Ranking minibinder variants against the leucine-responsive regulatory protein

Target, the leucine-responsive regulatory protein from Pseudomonadota: MSRKLEDLDRIDRQILRILQHAGRLPNVELARRVNLSPTPCLERVKRLEREGFIKEYVALLDPLKVHAGLVVYIQVSLTDTATEALEAFNKHLSSLEEVQECHMVAGGFDYLIKIRIKDMLGYRQFLGEKLASVPGVRETHTYVVIEEVKTDTSVAIPEPEPKSGKR

Starting minibinder, 81 residues: GVRVTIVPLPRGRARVRIEMPNGSSATVRLPKRDLDDDPELVARFAALRDKGPRAMDLYKDITGELAEQGKELSLEITHVN

Co-folded model of the target and the binder:
């Protein structure tokens, strides 16, 4: 059965908040922080995983140390936005390791993508070989990121609503 | 042809813009001092007017070199197929 956010109590929500920033935190320490013994804490964590509130655990890398320090955002406009063209473009972009984010948007262009590459030579190769070369791409607009001021993977989790006076 | 324009901006900045015949273009903004103190850089940008289809790639090379040197710049690129 699919669970909804309203089914999560304060402890469930606090577990999620903690794990978003410390996915490798030992269960004994997590339990201590949420005032549970380890067994009921672990049971809650496993339920949150099983029910899909926790999708996966990943490591966050320092992009400079893996030669991916240049961040670029690209707006893409297609000549043809029929369903098949969009599906082909989606499949292509999804296969590209340089592409960290790809969003279909409503507005003056069709896609906003974020890539990570080493340098401007890498950008030129990506643009020429993997993006602009795709049939149906009419134009792109590129913005090179000067500084990543904030790149937070966490999401804000609201407190449970009080039981009094819903209107 | 290829157009290259260098325009002073407020607060000690400058803009170097390239426009290709096919509608592709790019704009870099940087401290004006970086141009004033480096006439060879200005000449490299101006020479792009004579580079034909290669001009945009050379523009990207120049601006990429500036970024790797730690120069403060912003860069926008429009590519038209």
């Amino acid at each position: 059965m699919s669970r909804k956010l309203e089914d999560l109590d304060r402890i469930d929500r606090q577990i999620l908040r903690i794990l978003q920033h410390a996915g490798r935190l030992p269960n004994v320490e997590l339990a201590r922080r949420v005032n549970l013994s380890p067994t009921p804490c672990l049971e809650r964590v496993k339920r949150l995983e099983r029910e899909g509130f926790i999708k996966e655990y990943v490591a966050l890398l320092d992009p400079l140390k893996v030669h991916a320090g240049l961040v670029v955002y690209i707006q893409v406009s297609l000549t043809d936005t029929a369903t098949e063209a969009l599906e082909a473009f989606n499949k292509h972009l999804s296969s590209l390791e340089e592409v960290q984010e790809c969003h279909m948007v409503a507005g003056g262009f069709d896609y906003l993508i974020k890539i990570r590459i080493k340098d401007m030579l890498g950008y030129r190769q990506f643009l020429g070989e993997k993006l602009a070369s795709v049939p149906g791409v009419r134009e792109t607009h590129t913005y090179v990121v000067i500084e990543e001021v904030k790149t937070d993977t966490s999401v804000a989790i609201p407190e449970p609503e009080p039981k009094s006076g819903k209107r | 042809g290829v157009r290259v324009t260098i325009v002073p901006l407020p607060r000690g900045r400058a803009r170097v813009r390239i426009e290709m015949p096919n509608g592709s273009s790019a704009t870099v903004r940087l401290p004006k001092r970086d141009l004033d103190d480096d006439p060879e850089l200005v000449a490299r940008f101006a020479a792009l007017r004579d580079k034909g289809p290669r001009a945009m790639d050379l523009y990207k090379d120049i601006t990429g070199e500036l970024a790797e040197q730690g120069k403060e710049l912003s860069l926008e690129i429009t590519h038209v197929n």

The modelled site on the target had a strand side and a helical side. The strand residues were R138 through V144, plus L70 from elsewhere in the chain, and the helical ones were M120, Y123, R124 and L127. Loop residues D119, A132, V137 and I146 completed the site.

All structures and binding effects here came from computation, not from experiment. Each step put one or more mutations into the binder and was compared with the parent, meaning the best design up to that point. The starting design had no reliably predicted position on the target.

1. The I77T variant was predicted to bind the target less avidly than the parent. Position 77 lay in the binder's fourth strand, where threonine kept the beta branching of isoleucine but was smaller and more polar. Lost hydrophobic surface may have been the cost, though neither design docked reliably enough to check that against contacts. I77 stayed.

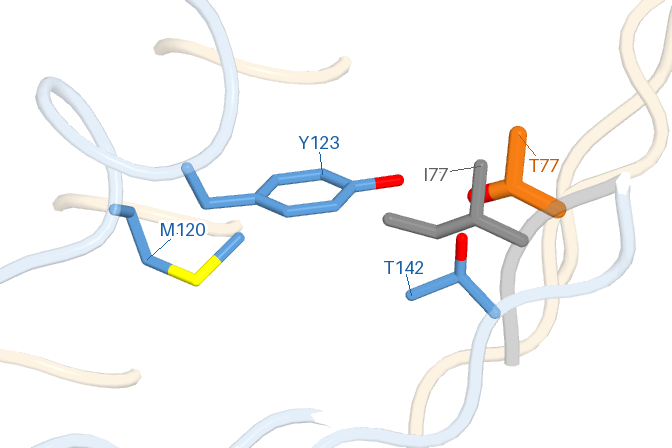
I77T with target M120, Y123 and T142, showing the old side chain in gray, the new one in orange and the target residues in blue. Each close-up shows one of several predicted models, with close polar atoms joined by dashes; a bond that most other predictions lack is treated as absent in the text.

2. Versus the parent, the L75E variant was modelled as the weaker binder. This mutation replaced a hydrophobic side chain on the same strand with a carboxylate. Burying a charge is expensive, which could account for the result, but the complex was too uncertain to show where the glutamate ended up. The parent kept L75.

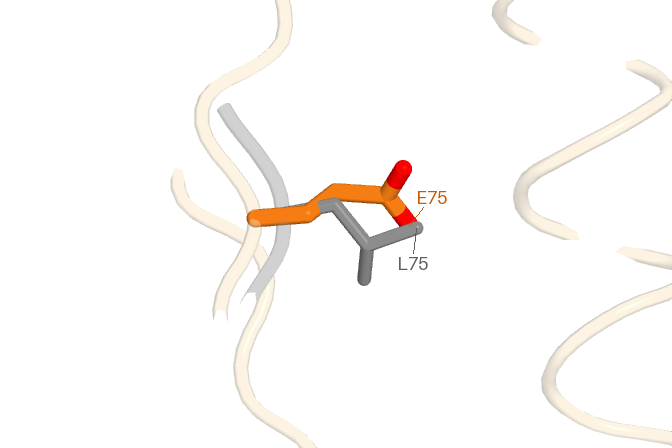
L75E, with the old binder laid onto the new pose and no target residue near enough to be drawn.

3. What H79S produced was weaker predicted binding. Farther along the binder's fourth strand, an imidazole ring gave way to a short hydroxyl side chain with much less reach and surface. With both designs poorly placed on the target, no particular contact could be blamed. The mutation was dropped.

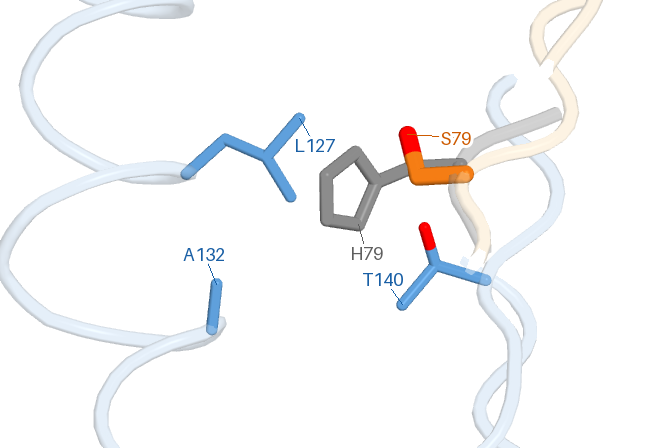
H79S, shown with target L127, A132 and T140.

4. The I77L variant was expected to bind less avidly than the parent. Leucine matches isoleucine in size and is similarly hydrophobic, but it branches farther from the backbone and is less inclined to form strands. Taken with I77T, this suggested that binder position 77 needed both shape and hydrophobicity, although there were again no dependable contacts to inspect. The starting design remained the parent.

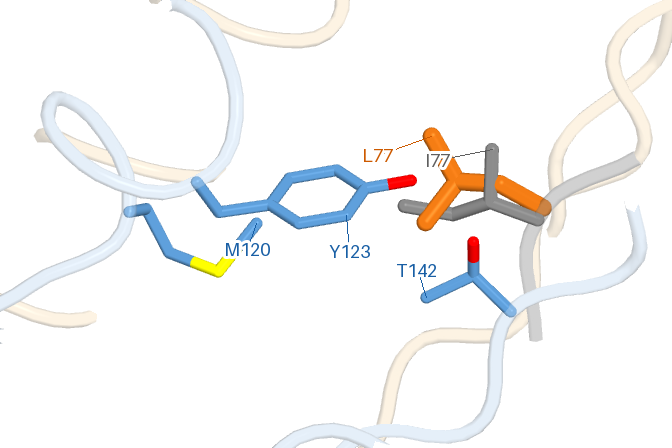
I77L, shown with target M120, Y123 and T142.

5. Versus the parent, the K60L variant was computed to be the stronger binder. The complex now had a well-defined arrangement, in which L60, on the binder's third helix, rested against target M120 and R124. A lysine there would presumably have brought its positive charge close to the arginine, whereas leucine suited both the methionine and the aliphatic stem of the arginine. K60L was carried forward.

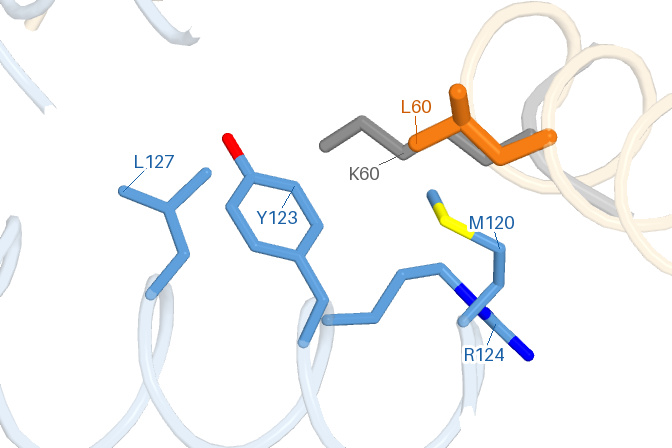
K60L, shown with target M120, Y123, R124 and L127.

6. What H79S produced in this new parent was far weaker predicted binding. Binder H79 had lain against target L127 and A132 while its backbone hydrogen-bonded to that of target T140. With serine, the binder no longer had a reliable placement. Serine can make the same backbone bond, so the likely loss was the ring's packing, which would also fit step 3. H79 was retained.

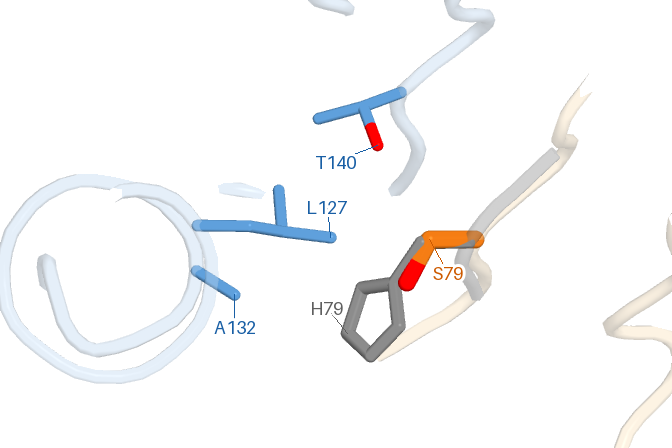
H79S in the K60L background, with target L127, A132 and T140.

7. The D61T/E76M variant was predicted to bind far less avidly than the parent. On the binder's third helix, D61 had formed a salt bridge with target R124, and on its fourth strand, E76 had leaned on target Y143. The double mutant could not be positioned with any certainty. Threonine cannot replace a salt bridge, which made D61T a reasonable suspect, but the two mutations were not tested separately. Neither was kept.

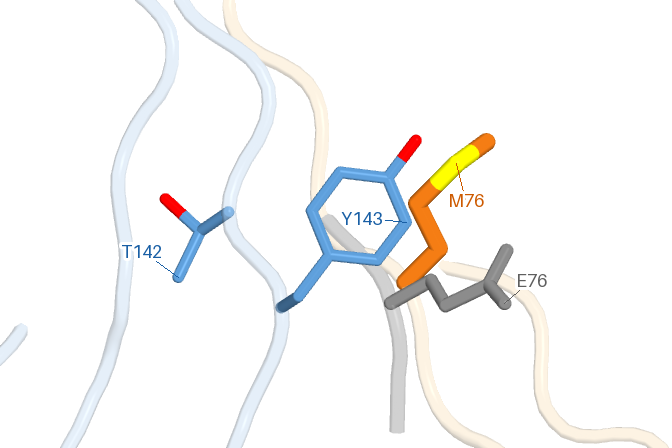
The E76M mutation, shown with target T142 and Y143.

8. Versus the parent, the E72V variant was modelled as much the stronger binder. E72, in a binder loop, had made no consistent contact with the target, and V72 only grazed target I146. So slight a contact did not explain so large a gain. Removing a charge near a hydrophobic residue, or altering the loop ahead of the fourth strand, might have contributed. K60L/E72V became the parent.

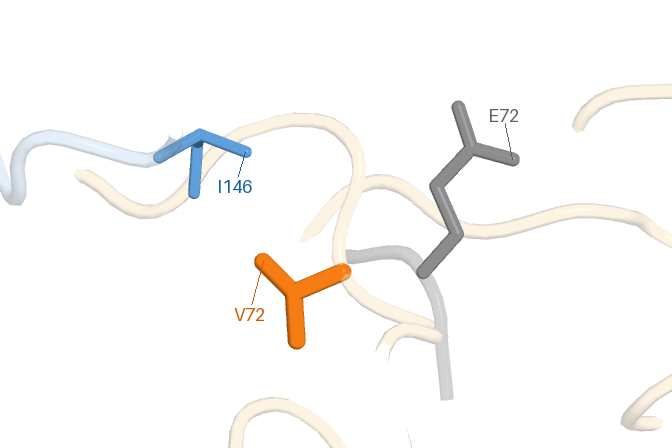
E72V, shown with target I146.

9. What L75M produced was essentially unaltered binding in the prediction. Like the leucine before it, binder M75 sat against target M120 and V144 and made a backbone hydrogen bond with V144. A flexible hydrophobic side chain of similar size apparently covered this patch just as well. With nothing gained, L75 stayed.

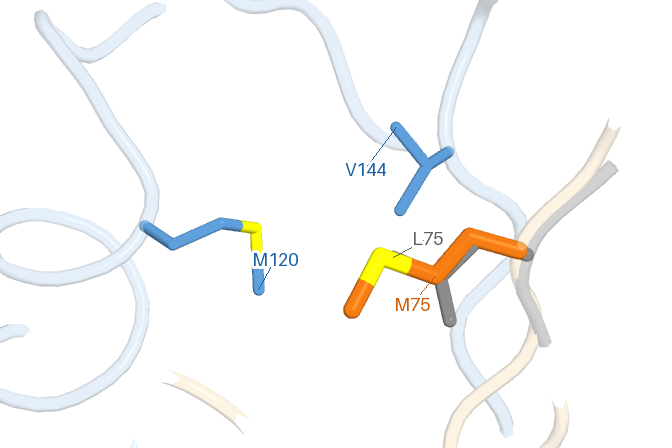
L75M, shown with target M120 and V144.

10. The A67L/T78I variant was expected to bind more avidly than the parent. On the binder's third helix, A67 had lacked a lasting contact, while the longer leucine reached target L70 and M120. On the binder's strand, T78 had hydrogen-bonded to target H141, and isoleucine exchanged that bond for packing against target E139 and H141. Binder V80 also came into contact with target E139. Both mutations plausibly buried more surface, so the credit could not be assigned to either alone. Both were carried forward.

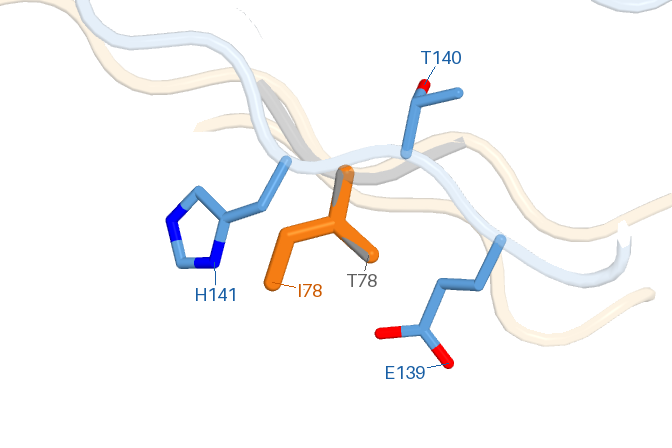
The T78I mutation, shown with target E139, T140 and H141.

11. Versus the parent, the L75Y variant was computed to be about an equally good binder. Tyrosine preserved the contacts with target M120 and V144, including the backbone bond to V144. Elsewhere, binder D57 gained a backbone hydrogen bond to target R124, while binder L60 lost touch with target M120. Position 75 thus seemed to accept several large side chains with nonpolar surface, in contrast to the glutamate tried in the starting design. The parent was unchanged.

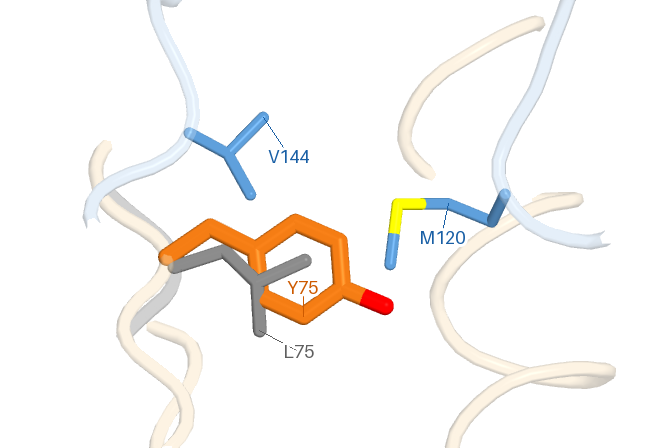
L75Y, shown with target M120 and V144.

12. What L60I/L67A produced was weaker modelled binding. Both mutations lay on the binder's third helix. I60 still met target M120 and R124, but A67 fell short of target L70 and M120, and binder I77 no longer packed against target T142. The pattern suggested that the leucine at 67 had been useful, though a beta-branched residue at 60 could also have suited the helix less well. The parent kept both leucines.

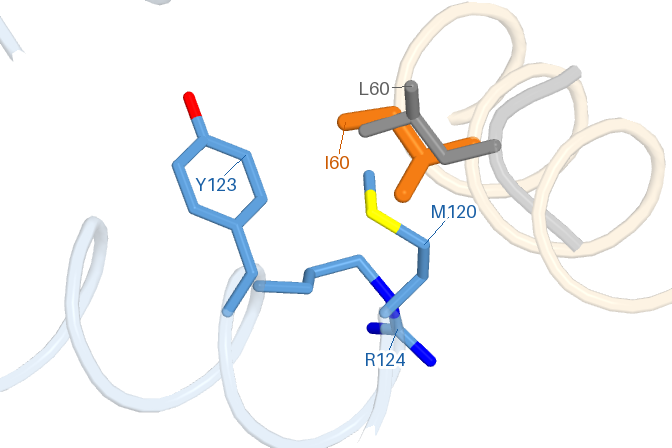
The L60I mutation, shown with target M120, Y123 and R124.

13. The V80Q variant was predicted to bind about as well as the parent. At the end of the binder's fourth strand, glutamine maintained valine's contact with target E139 and added a hydrogen bond to it, while binder N81 settled against target R138. The additions brought no clear benefit, perhaps because a hydrogen bond near the surface largely replaces bonds to water. V80 stayed.

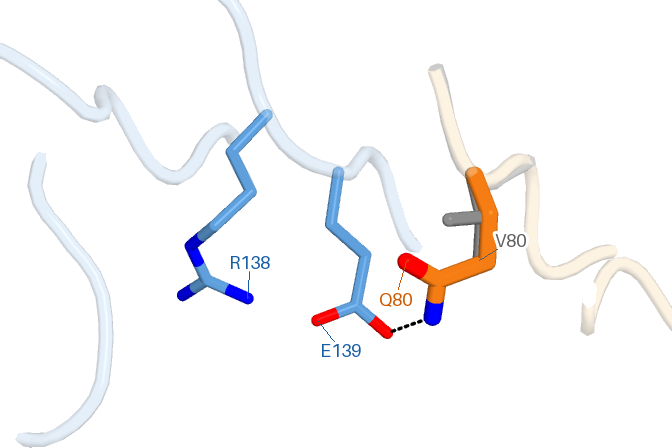
V80Q, shown with target R138 and E139.

14. Versus the parent, the E68K/I78T variant was expected to be a roughly equal binder. E68, on the binder's third helix, had held a negative charge near target D119, and lysine turned that pairing into a salt bridge. Binder T78 stayed against target H141 and recovered its hydrogen bond there, but both it and binder V80 lost contact with target E139. An electrostatic gain may have cancelled a packing loss, or both effects may have been small. The pair was not adopted.

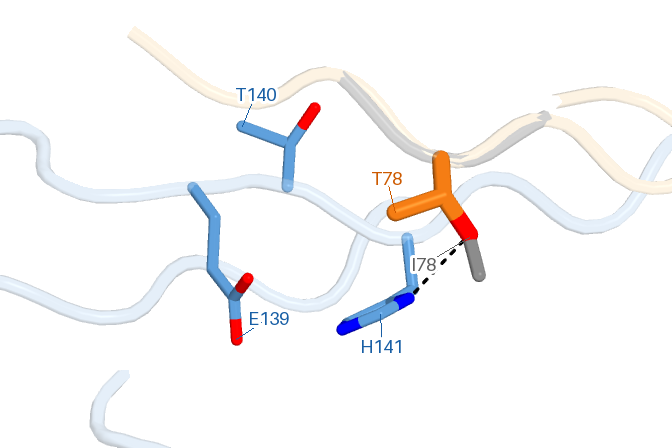
The I78T mutation, shown with target E139, T140 and H141.

15. What I77S produced was weaker computed binding. Binder I77 had nestled against target Y123 and T142. Serine kept the backbone bond with T142 and added a hydrogen bond to Y123, but gave up the packing on both. As with threonine in step 1, a hydroxyl seemed a poor exchange for hydrophobic bulk, while the leucine result in step 4 suggested that shape mattered too. I77 was retained.

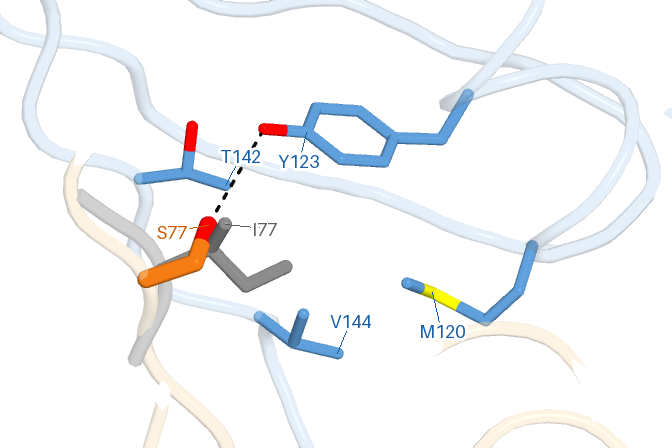
I77S, shown with target M120, Y123, T142 and V144.

16. The N81D variant was predicted to bind less avidly than the parent. N81, the binder's C-terminal residue, had hydrogen-bonded through its side chain to the backbone of target A132 and V137. Aspartate retained only the backbone-to-backbone bond with target R138. The two side chains have nearly the same shape, so the probable cause was the loss of the amide's ability to donate hydrogen bonds. N81 stayed.

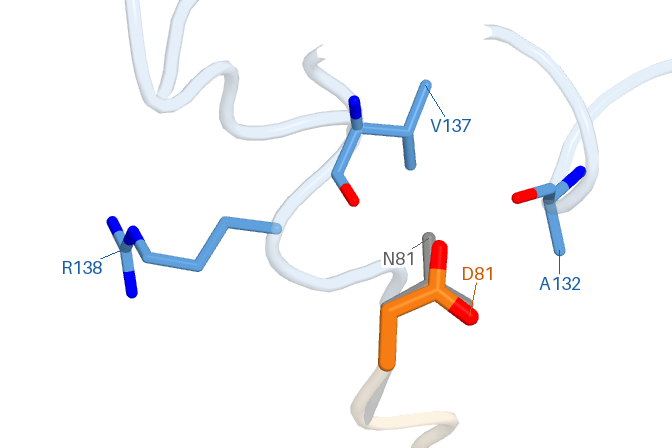
N81D, shown with target A132, V137 and R138.

The best design overall was the K60L/A67L/E72V/T78I variant from step 10. It had a confidently modelled interface and was predicted to bind far better than the starting design.

Final sequence: GVRVTIVPLPRGRARVRIEMPNGSSATVRLPKRDLDDDPELVARFAALRDKGPRAMDLYLDITGELLEQGKVLSLEIIHVN

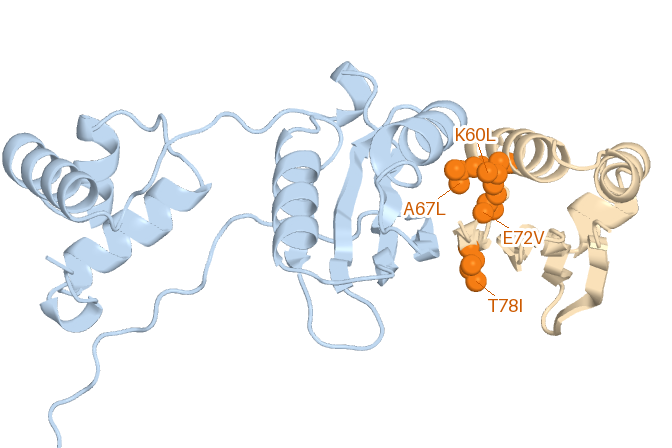
The whole final complex, with the target in pale blue, the binder in pale orange and the side chains that differ from the start as orange spheres.

The predictions favored a binder that paired a strand with the target's strand, with backbone hydrogen bonds from binder positions 75, 77, 79 and 81 to target V144, T142, T140 and R138, respectively. Position 75 accepted leucine, methionine or tyrosine against target M120 and V144. The others were more selective among the residues tried: isoleucine at 77 against target Y123, the histidine ring at 79 against target L127 and A132, and the asparagine amide at 81 for the target's loop backbone. Binder position 80 took valine or glutamine about equally.

On the binder's helix, the favored arrangement was leucine at 60 against target M120 and R124, with binder D57 and D61 forming salt bridges to that arginine. Leucine at 67 and isoleucine at strand position 78 were favored as a pair. Valine was strongly preferred to glutamate at loop position 72, for reasons the contacts left unclear.

The choices to avoid in the binder, according to the predictions, were lysine at 60, glutamate at 72 or 75, serine, threonine or leucine at 77, serine at 79, aspartate at 81, and the D61T/E76M and L60I/L67A pairs. Variants that added a hydrogen bond or salt bridge without better hydrophobic packing did not improve predicted binding.